# Editing a nanobody against a plant cysteine proteinase inhibitor

Target, a cysteine proteinase inhibitor from Mesangiospermae: MLQAVATNDPVVQDAADHAVKTIQQRSNSLLPYELKEIVHANAEVLEDFAKLNMVLKVKRGDKEEKFEVEVHHKNEGTYHVNHMEQDHS

Starting nanobody, numbered sequentially along the chain: EVQLVESGGGLVQAGGSLRLSCAASGFISSDDNLYWYRQAPGKEREWVAAIVFGSFITYADSVKGRFTISRDNSKNTVYLQMNSLKPEDTAVYYCNVFRLLSPTSYDEYWGQGTQVTVSS

Predicted structure:
């Protein structure tokens, strides 16, 4: 069951930073993406990883963009973005 | 209020080991997120080991395989076992408890830190 977690939690921030790097890579944008805010985060611990569902506000140049991401923090210490979707609402 | 006191730091030669302790003077819930941080001179404070989300244990890449975080609930104490120490591990080590109170509110508690110095 997903549970709310603090957005200032360092592991949550690490996961969000990784997600922003993934957003940058998939966009092929020359403008850097910067994490502006973790709107909220939920976590669920599974046998092999922690699943983090987050809503992120990012900045690219003068534009603010909003993404819904699911990041898996695996037991070997790596992050994997399992799903990401830009929210245009 | 939770007060945290770290101990166990000291001077050790490279390749050596130290065990840090963080004694809490208040209730630490199993739901609290528990961290060890370190701060080297002239650098920003960084987390190195954590027990988060109830039971998930994770480490920064720089210490993985060398450091082990644990807790003893009967003693209300968090530990950091540091093996195969390197000069770059030299830092003040801090214990941190991160407690979510509500979806928008949290408490954060820090210890005073304990110095670890690894000589080459």

All structures and binding outcomes here are computed predictions, not assay measurements.

## Step 1

Problem: Does Phe98Arg, in CDR3, leave predicted binding better or worse than in the starting design?

Solution: Far better. The starting design has no reliable pose, while the variant docks with Arg98 hydrogen-bonded to the target's loop residue Asn8. Either adding a polar group or removing a bulky ring could be responsible. This becomes the reference, the design on which further edits build.

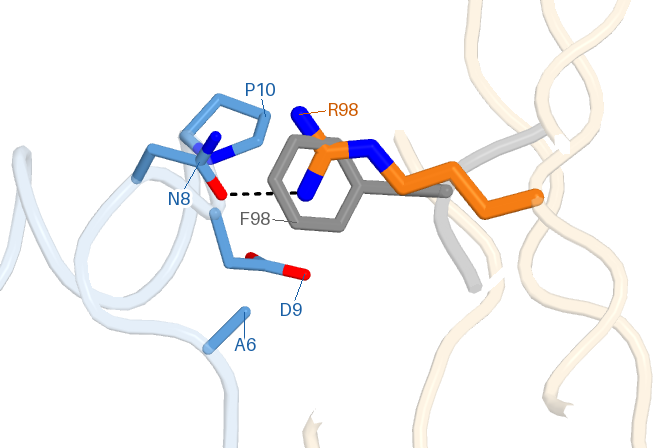
Phe98Arg near target Asn8 and Asp9, with the old side chain gray, the new one orange and target residues blue. In every panel, a dashed line is a polar contact in that particular model; only those that persist from model to model count as bonds in the text.

## Step 2

Problem: Is predicted binding preserved, improved or reduced following Ile57Thr/Thr104Asn?

Solution: Reduced, so the reference stays. In CDR2, position 57 merely trades a glancing contact with target Asn75 for one with His73. In CDR3, Thr104 rests against target Ala4 and Val5, whereas Asn104 finds no lasting partner. The pair alone cannot tell us which edit matters.

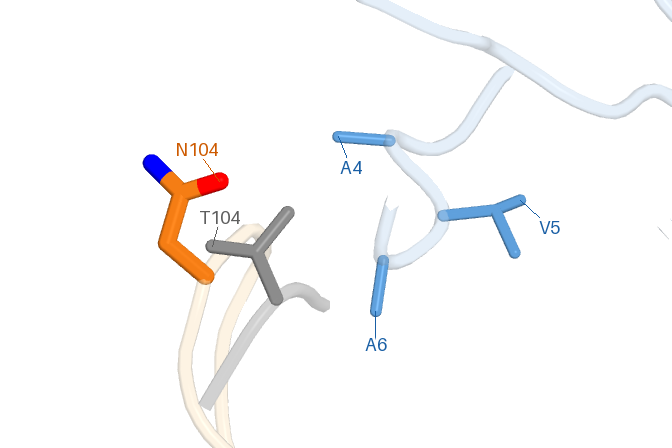
Thr104Asn beside target Ala4, Val5 and Ala6.

## Step 3

Problem: Would Thr104Asn by itself hurt how the nanobody sticks?

Solution: Yes, it is predicted to hurt, and we drop it. The packing against target Ala4 and Val5 disappears again. Threonine's methyl group probably suits these small nonpolar residues better than asparagine's amide does.

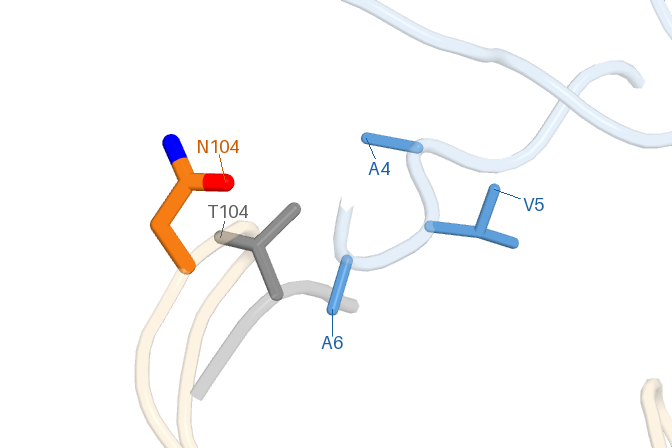
Thr104Asn with target Ala4, Val5 and Ala6.

## Step 4

Problem: Would Ile57Thr/Thr58Phe, both in CDR2, be a gain or a loss?

Solution: A predicted gain, and the new reference. Where Ile57 only grazes target Asn75, Thr57 hydrogen-bonds to it through both backbone and side chain. Phe58 gives up threonine's hydrogen bond to target His73 but keeps the packing on Val11 and His73 and reaches Tyr79. Binder Phe53 and Phe56 also gain contacts with target Ala50 and Val45, respectively. For now, the credit belongs to the pair.

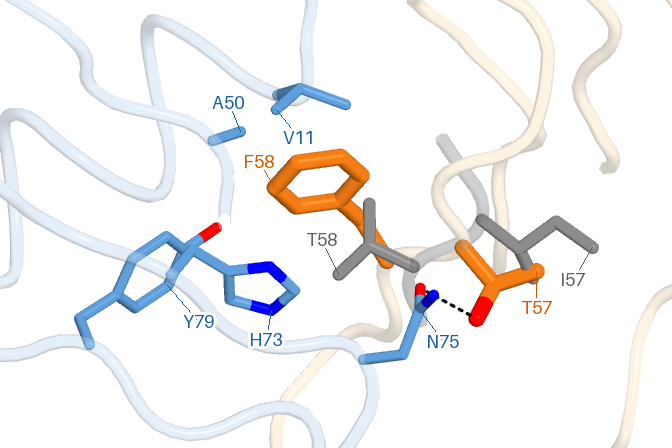
Ile57Thr/Thr58Phe among target Val11, His73, Asn75 and Tyr79.

## Step 5

Problem: True or false: Tyr35Phe/Val52Leu would boost affinity.

Solution: False; predicted affinity falls sharply, and neither edit is kept. In CDR1, Phe35 still lies against target Asp9 and Pro10 but lacks the hydroxyl that hydrogen-bonds to Asp9. In CDR2, Leu52 touches target Val11 just as valine does. The missing bond is a plausible cause, though the edits are not separated.

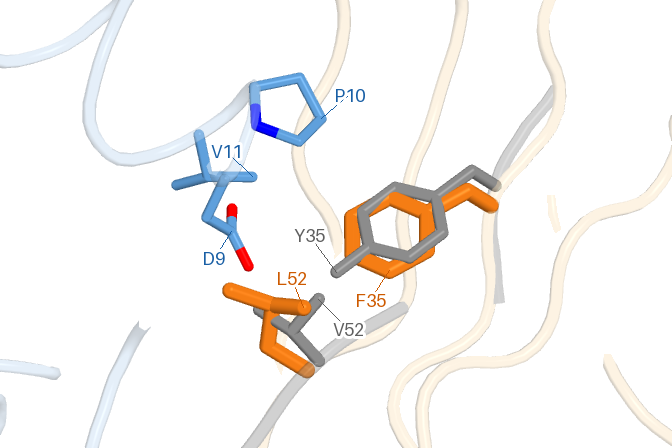
Tyr35Phe/Val52Leu beside target Asp9, Pro10 and Val11.

## Step 6

Problem: Is binding worse or better with Thr57Asn?

Solution: Neither; it is predicted to be about the same, so Thr57 stays. Asn57 loses the side-chain hydrogen bond to target Asn75, but its backbone bonds to both Asn75 and His73. The backbone may be what counts here.

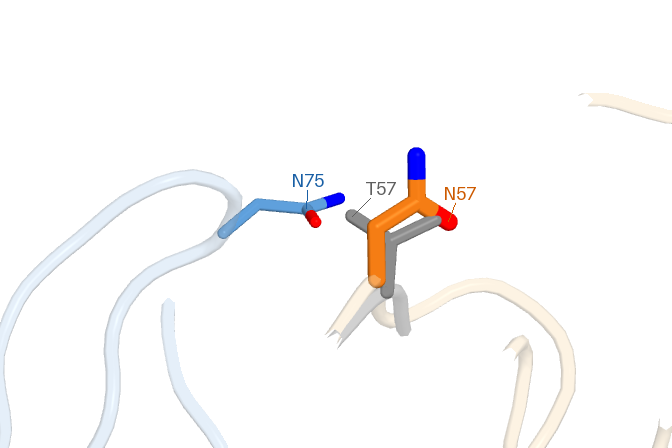
Thr57Asn next to target Asn75.

## Step 7

Problem: Does Ala50Met/Phe56His, in CDR2, leave binding better or worse than the reference?

Solution: Far worse in the prediction, with no dependable pose, and we discard both. In the reference, binder Ala50 just brushes target Val11, while Phe56 covers target Val45, Phe49 and Ala50. Methionine might crowd the interface, or histidine might be too polar for that hydrophobic patch.

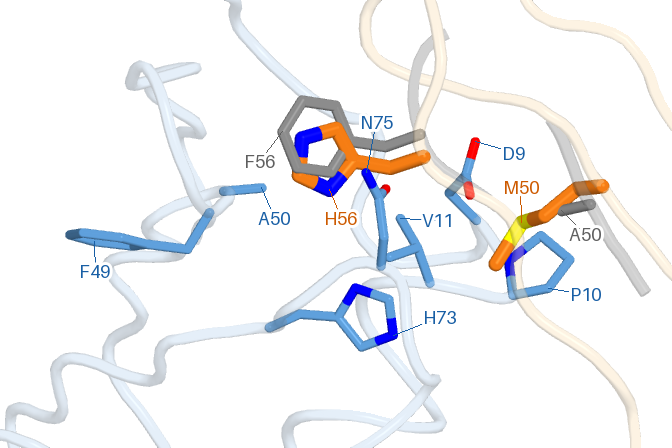
Ala50Met/Phe56His near target Val11, Phe49 and Ala50.

## Step 8

Problem: Is predicted binding preserved, improved or reduced following Phe58Thr?

Solution: Reduced, so Phe58 stays. Threonine recovers its hydrogen bond to target His73 but no longer reaches Tyr79, and binder Thr57 loses its bonds to target Asn75. This reversal shows that Phe58 contributes to the gain in step 4, perhaps partly by holding its neighbor in place.

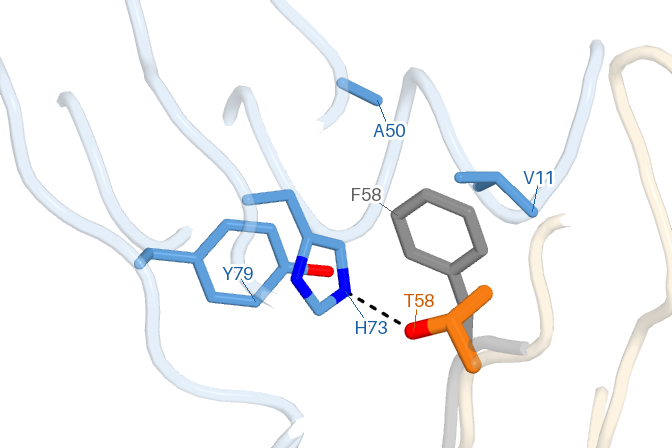
Phe58Thr among target Val11, His73 and Tyr79.

## Step 9

Problem: Would Phe58His/Arg98Tyr hurt binding?

Solution: Yes, it is predicted to hurt badly, and both edits are dropped. No credible pose remains. The pair disturbs separate sites, Phe58's packing on target Val11, His73 and Tyr79 and Arg98's bond to target Asn8, so we cannot divide the blame.

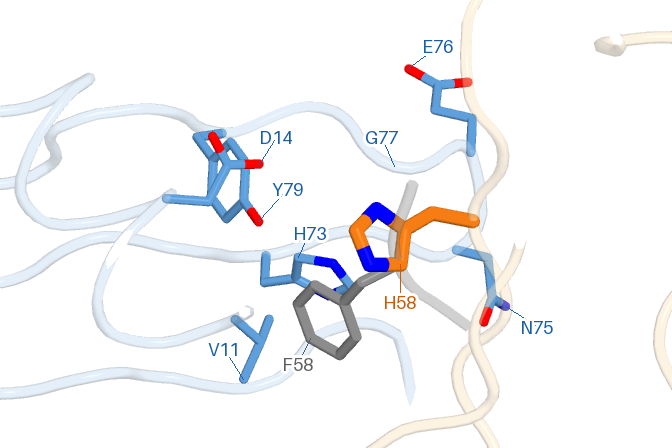
Phe58His near target Val11, His73, Asn75 and Tyr79.

## Step 10

Problem: Would Tyr35Phe/Phe58Tyr be a gain or a loss?

Solution: A large predicted loss, without a trustworthy pose, so the reference stands. The pair removes the hydroxyl that bonds to target Asp9 and adds one to the ring lying against target Val11, His73 and Tyr79. Tyr35Phe is shared with step 5, which casts suspicion on it without clearing Phe58Tyr.

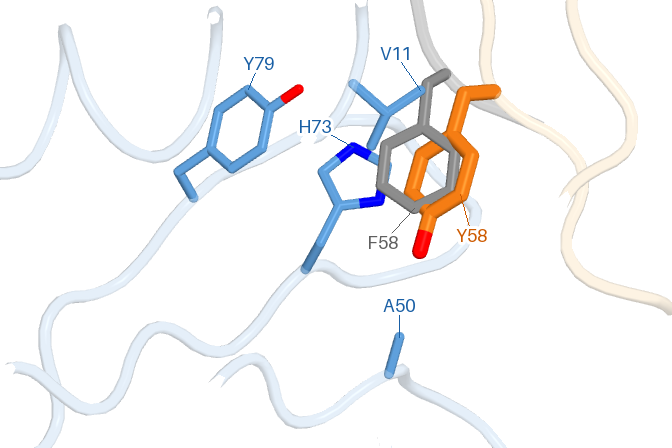
Phe58Tyr among target Val11, His73 and Tyr79.

## Step 11

Problem: True or false: Phe58Val would boost affinity.

Solution: False; predicted affinity goes down, and we keep phenylalanine. Valine touches target Val11 and His73 but falls short of Tyr79, and binder Thr57 loses its side-chain bond to target Asn75. Hydrophobicity apparently needs to come with reach.

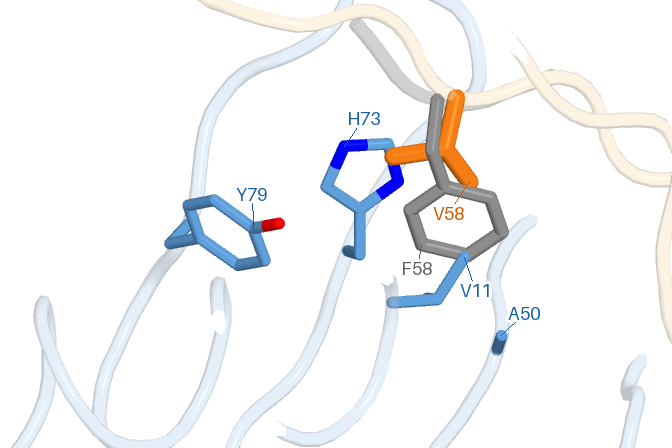
Phe58Val among target Val11, His73 and Tyr79.

## Step 12

Problem: Is binding worse or better with Thr57Gln?

Solution: Neither; the prediction is essentially unchanged, and Thr57 remains. Glutamine keeps only the backbone hydrogen bond to target Asn75. As with asparagine, the side-chain bond seems dispensable.

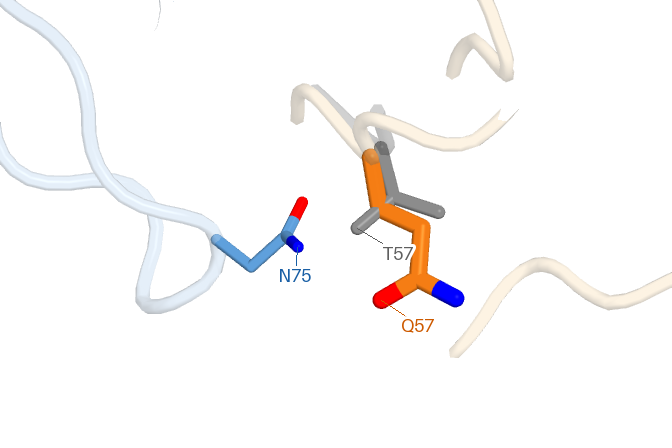
Thr57Gln next to target Asn75.

## Step 13

Problem: Does Tyr35Lys leave binding better or worse than the reference?

Solution: Far worse by prediction, with no convincing pose, so Tyr35 stays. Lysine could in principle pair with target Asp9, but tyrosine both hydrogen-bonds to it and lays a ring against Asp9 and Pro10. A flexible, charged chain probably cannot replace that combination.

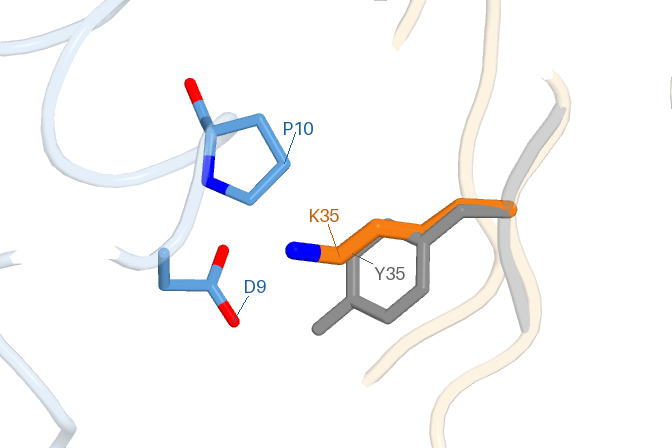
Tyr35Lys, laid onto the reference pose, beside target Asp9 and Pro10.

## Step 14

Problem: Is predicted binding preserved, improved or reduced following Val52Met?

Solution: Improved, giving a new reference. Methionine keeps valine's contact with target Val11 and extends to Asp9, which leucine does not do in step 5. Its longer, unbranched chain may fill this space better. Elsewhere, framework Trp47 gains packing on target Val11 and binder Ser55 gains a backbone bond to target Asn75, while binder Lys64 lets go of target Gly77.

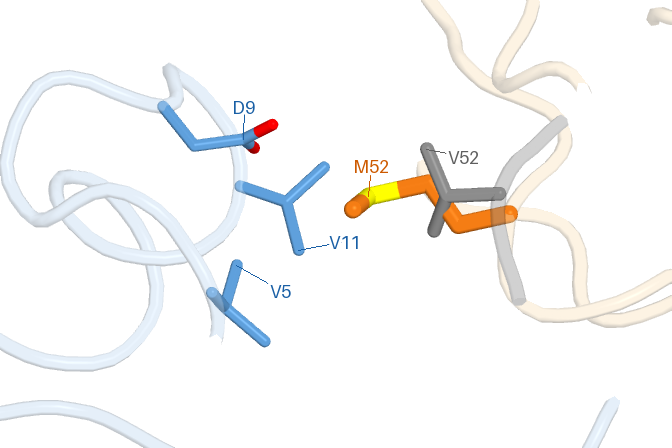
Val52Met near target Val5, Asp9 and Val11.

## Step 15

Problem: Would Pro103Val, in CDR3, hurt binding?

Solution: No, the prediction shows no real effect, and Pro103 stays. Valine packs against target Ala4, which proline only skims, but closer contact with so small a side chain seems to add little.

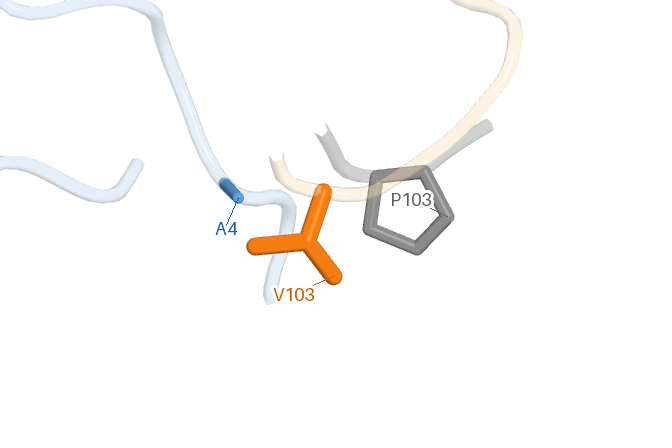
Pro103Val beside target Ala4.

## Step 16

Problem: Would Phe58His by itself be a gain or a loss?

Solution: A large predicted loss, so it is not kept. Histidine touches target Val11 and hydrogen-bonds to His73 but misses Tyr79. Backbone bonds from binder Ser55 to target Asn75 and from binder Thr57 to target His73 also vanish. A smaller, polar ring seems to support this stretch of CDR2 poorly.

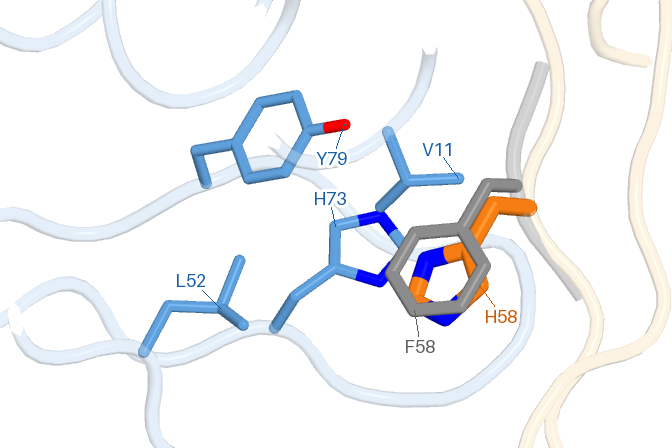
Phe58His among target Val11, His73 and Tyr79.

## Step 17

Problem: True or false: Phe53Met, in CDR2, would boost affinity.

Solution: False; predicted affinity drops, and Phe53 stays. The ring spans target Val5 and the strand residues Ala43, Val45, Ala50 and Leu52. Methionine loses Val5 and Leu52, suggesting that it is too narrow for this broad hydrophobic surface.

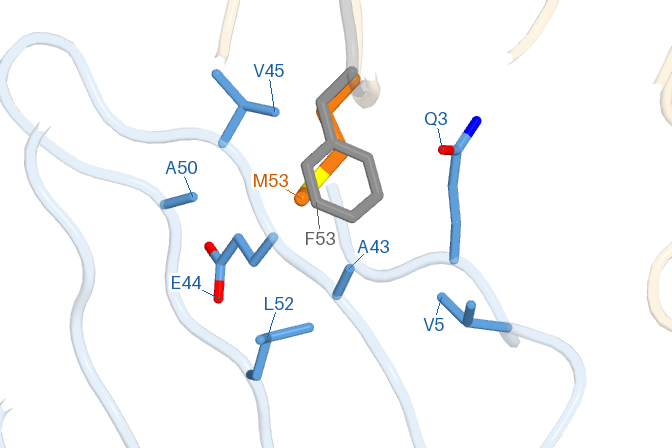
Phe53Met against target Val5, Ala43, Val45, Ala50 and Leu52.

## Step 18

Problem: Is binding worse or better with Arg98Ala?

Solution: Neither; predicted binding holds about level, and Arg98 stays. Arginine has a hydrogen bond to target Asn8 and a salt bridge with Asp9, while alanine makes no stable contact. Those interactions evidently do not explain the gain in step 1, which may owe more to removing phenylalanine.

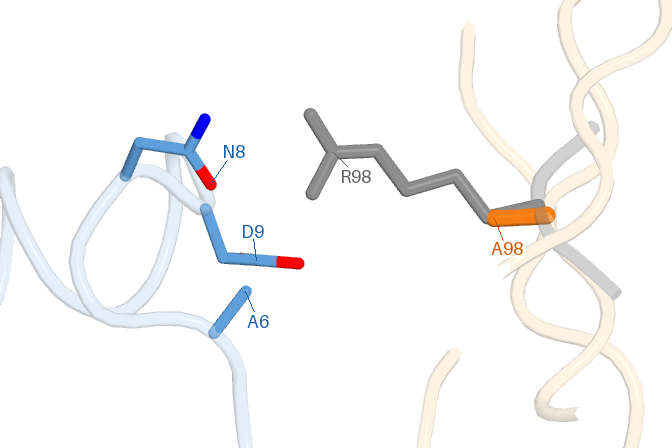
Arg98Ala near target Ala6, Asn8 and Asp9.

## What this target wants

The best design carries Val52Met/Ile57Thr/Thr58Phe/Phe98Arg: EVQLVESGGGLVQAGGSLRLSCAASGFISSDDNLYWYRQAPGKEREWVAAIMFGSFTFYADSVKGRFTISRDNSKNTVYLQMNSLKPEDTAVYYCNVRRLLSPTSYDEYWGQGTQVTVSS

It is predicted to bind far better than the starting nanobody, with moderate confidence in the modelled interface.

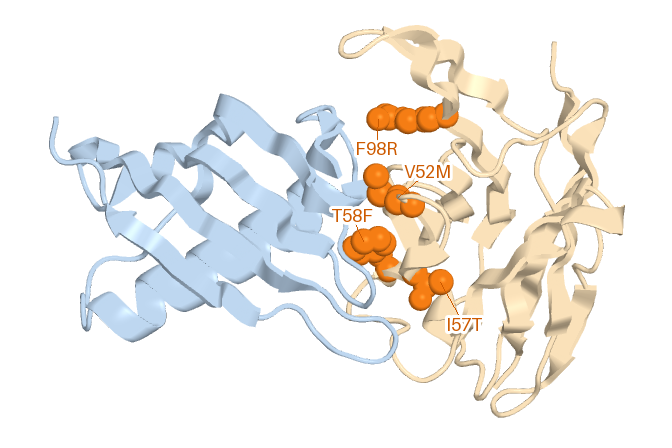
The final complex, with the target pale blue, the binder pale orange and the side chains changed from the start as orange spheres.

The predictions favor a broad hydrophobic CDR2. Phe53 covers the target's strand surface, Met52 reaches target Asp9 and Val11, and Phe58 links target Val11, His73 and Tyr79. Binder Phe56, against target Val45, Phe49 and Ala50, and Trp47, against the target's helix, extend the packing, though neither is tested alone.

They also favor Tyr35 in CDR1, with both ring and hydroxyl at target Asp9, and Thr104 in CDR3 against target Ala4 and Val5. Other binder positions are more forgiving: 57 accepts threonine, asparagine or glutamine while its backbone bonds to target Asn75, 98 accepts arginine or alanine, and 103 accepts proline or valine.

In the binder, the predictions argue against smaller or polar replacements for Phe58, methionine at 53, lysine at 35, asparagine at 104 and, more tentatively, phenylalanine at 35 or an aromatic ring at 98.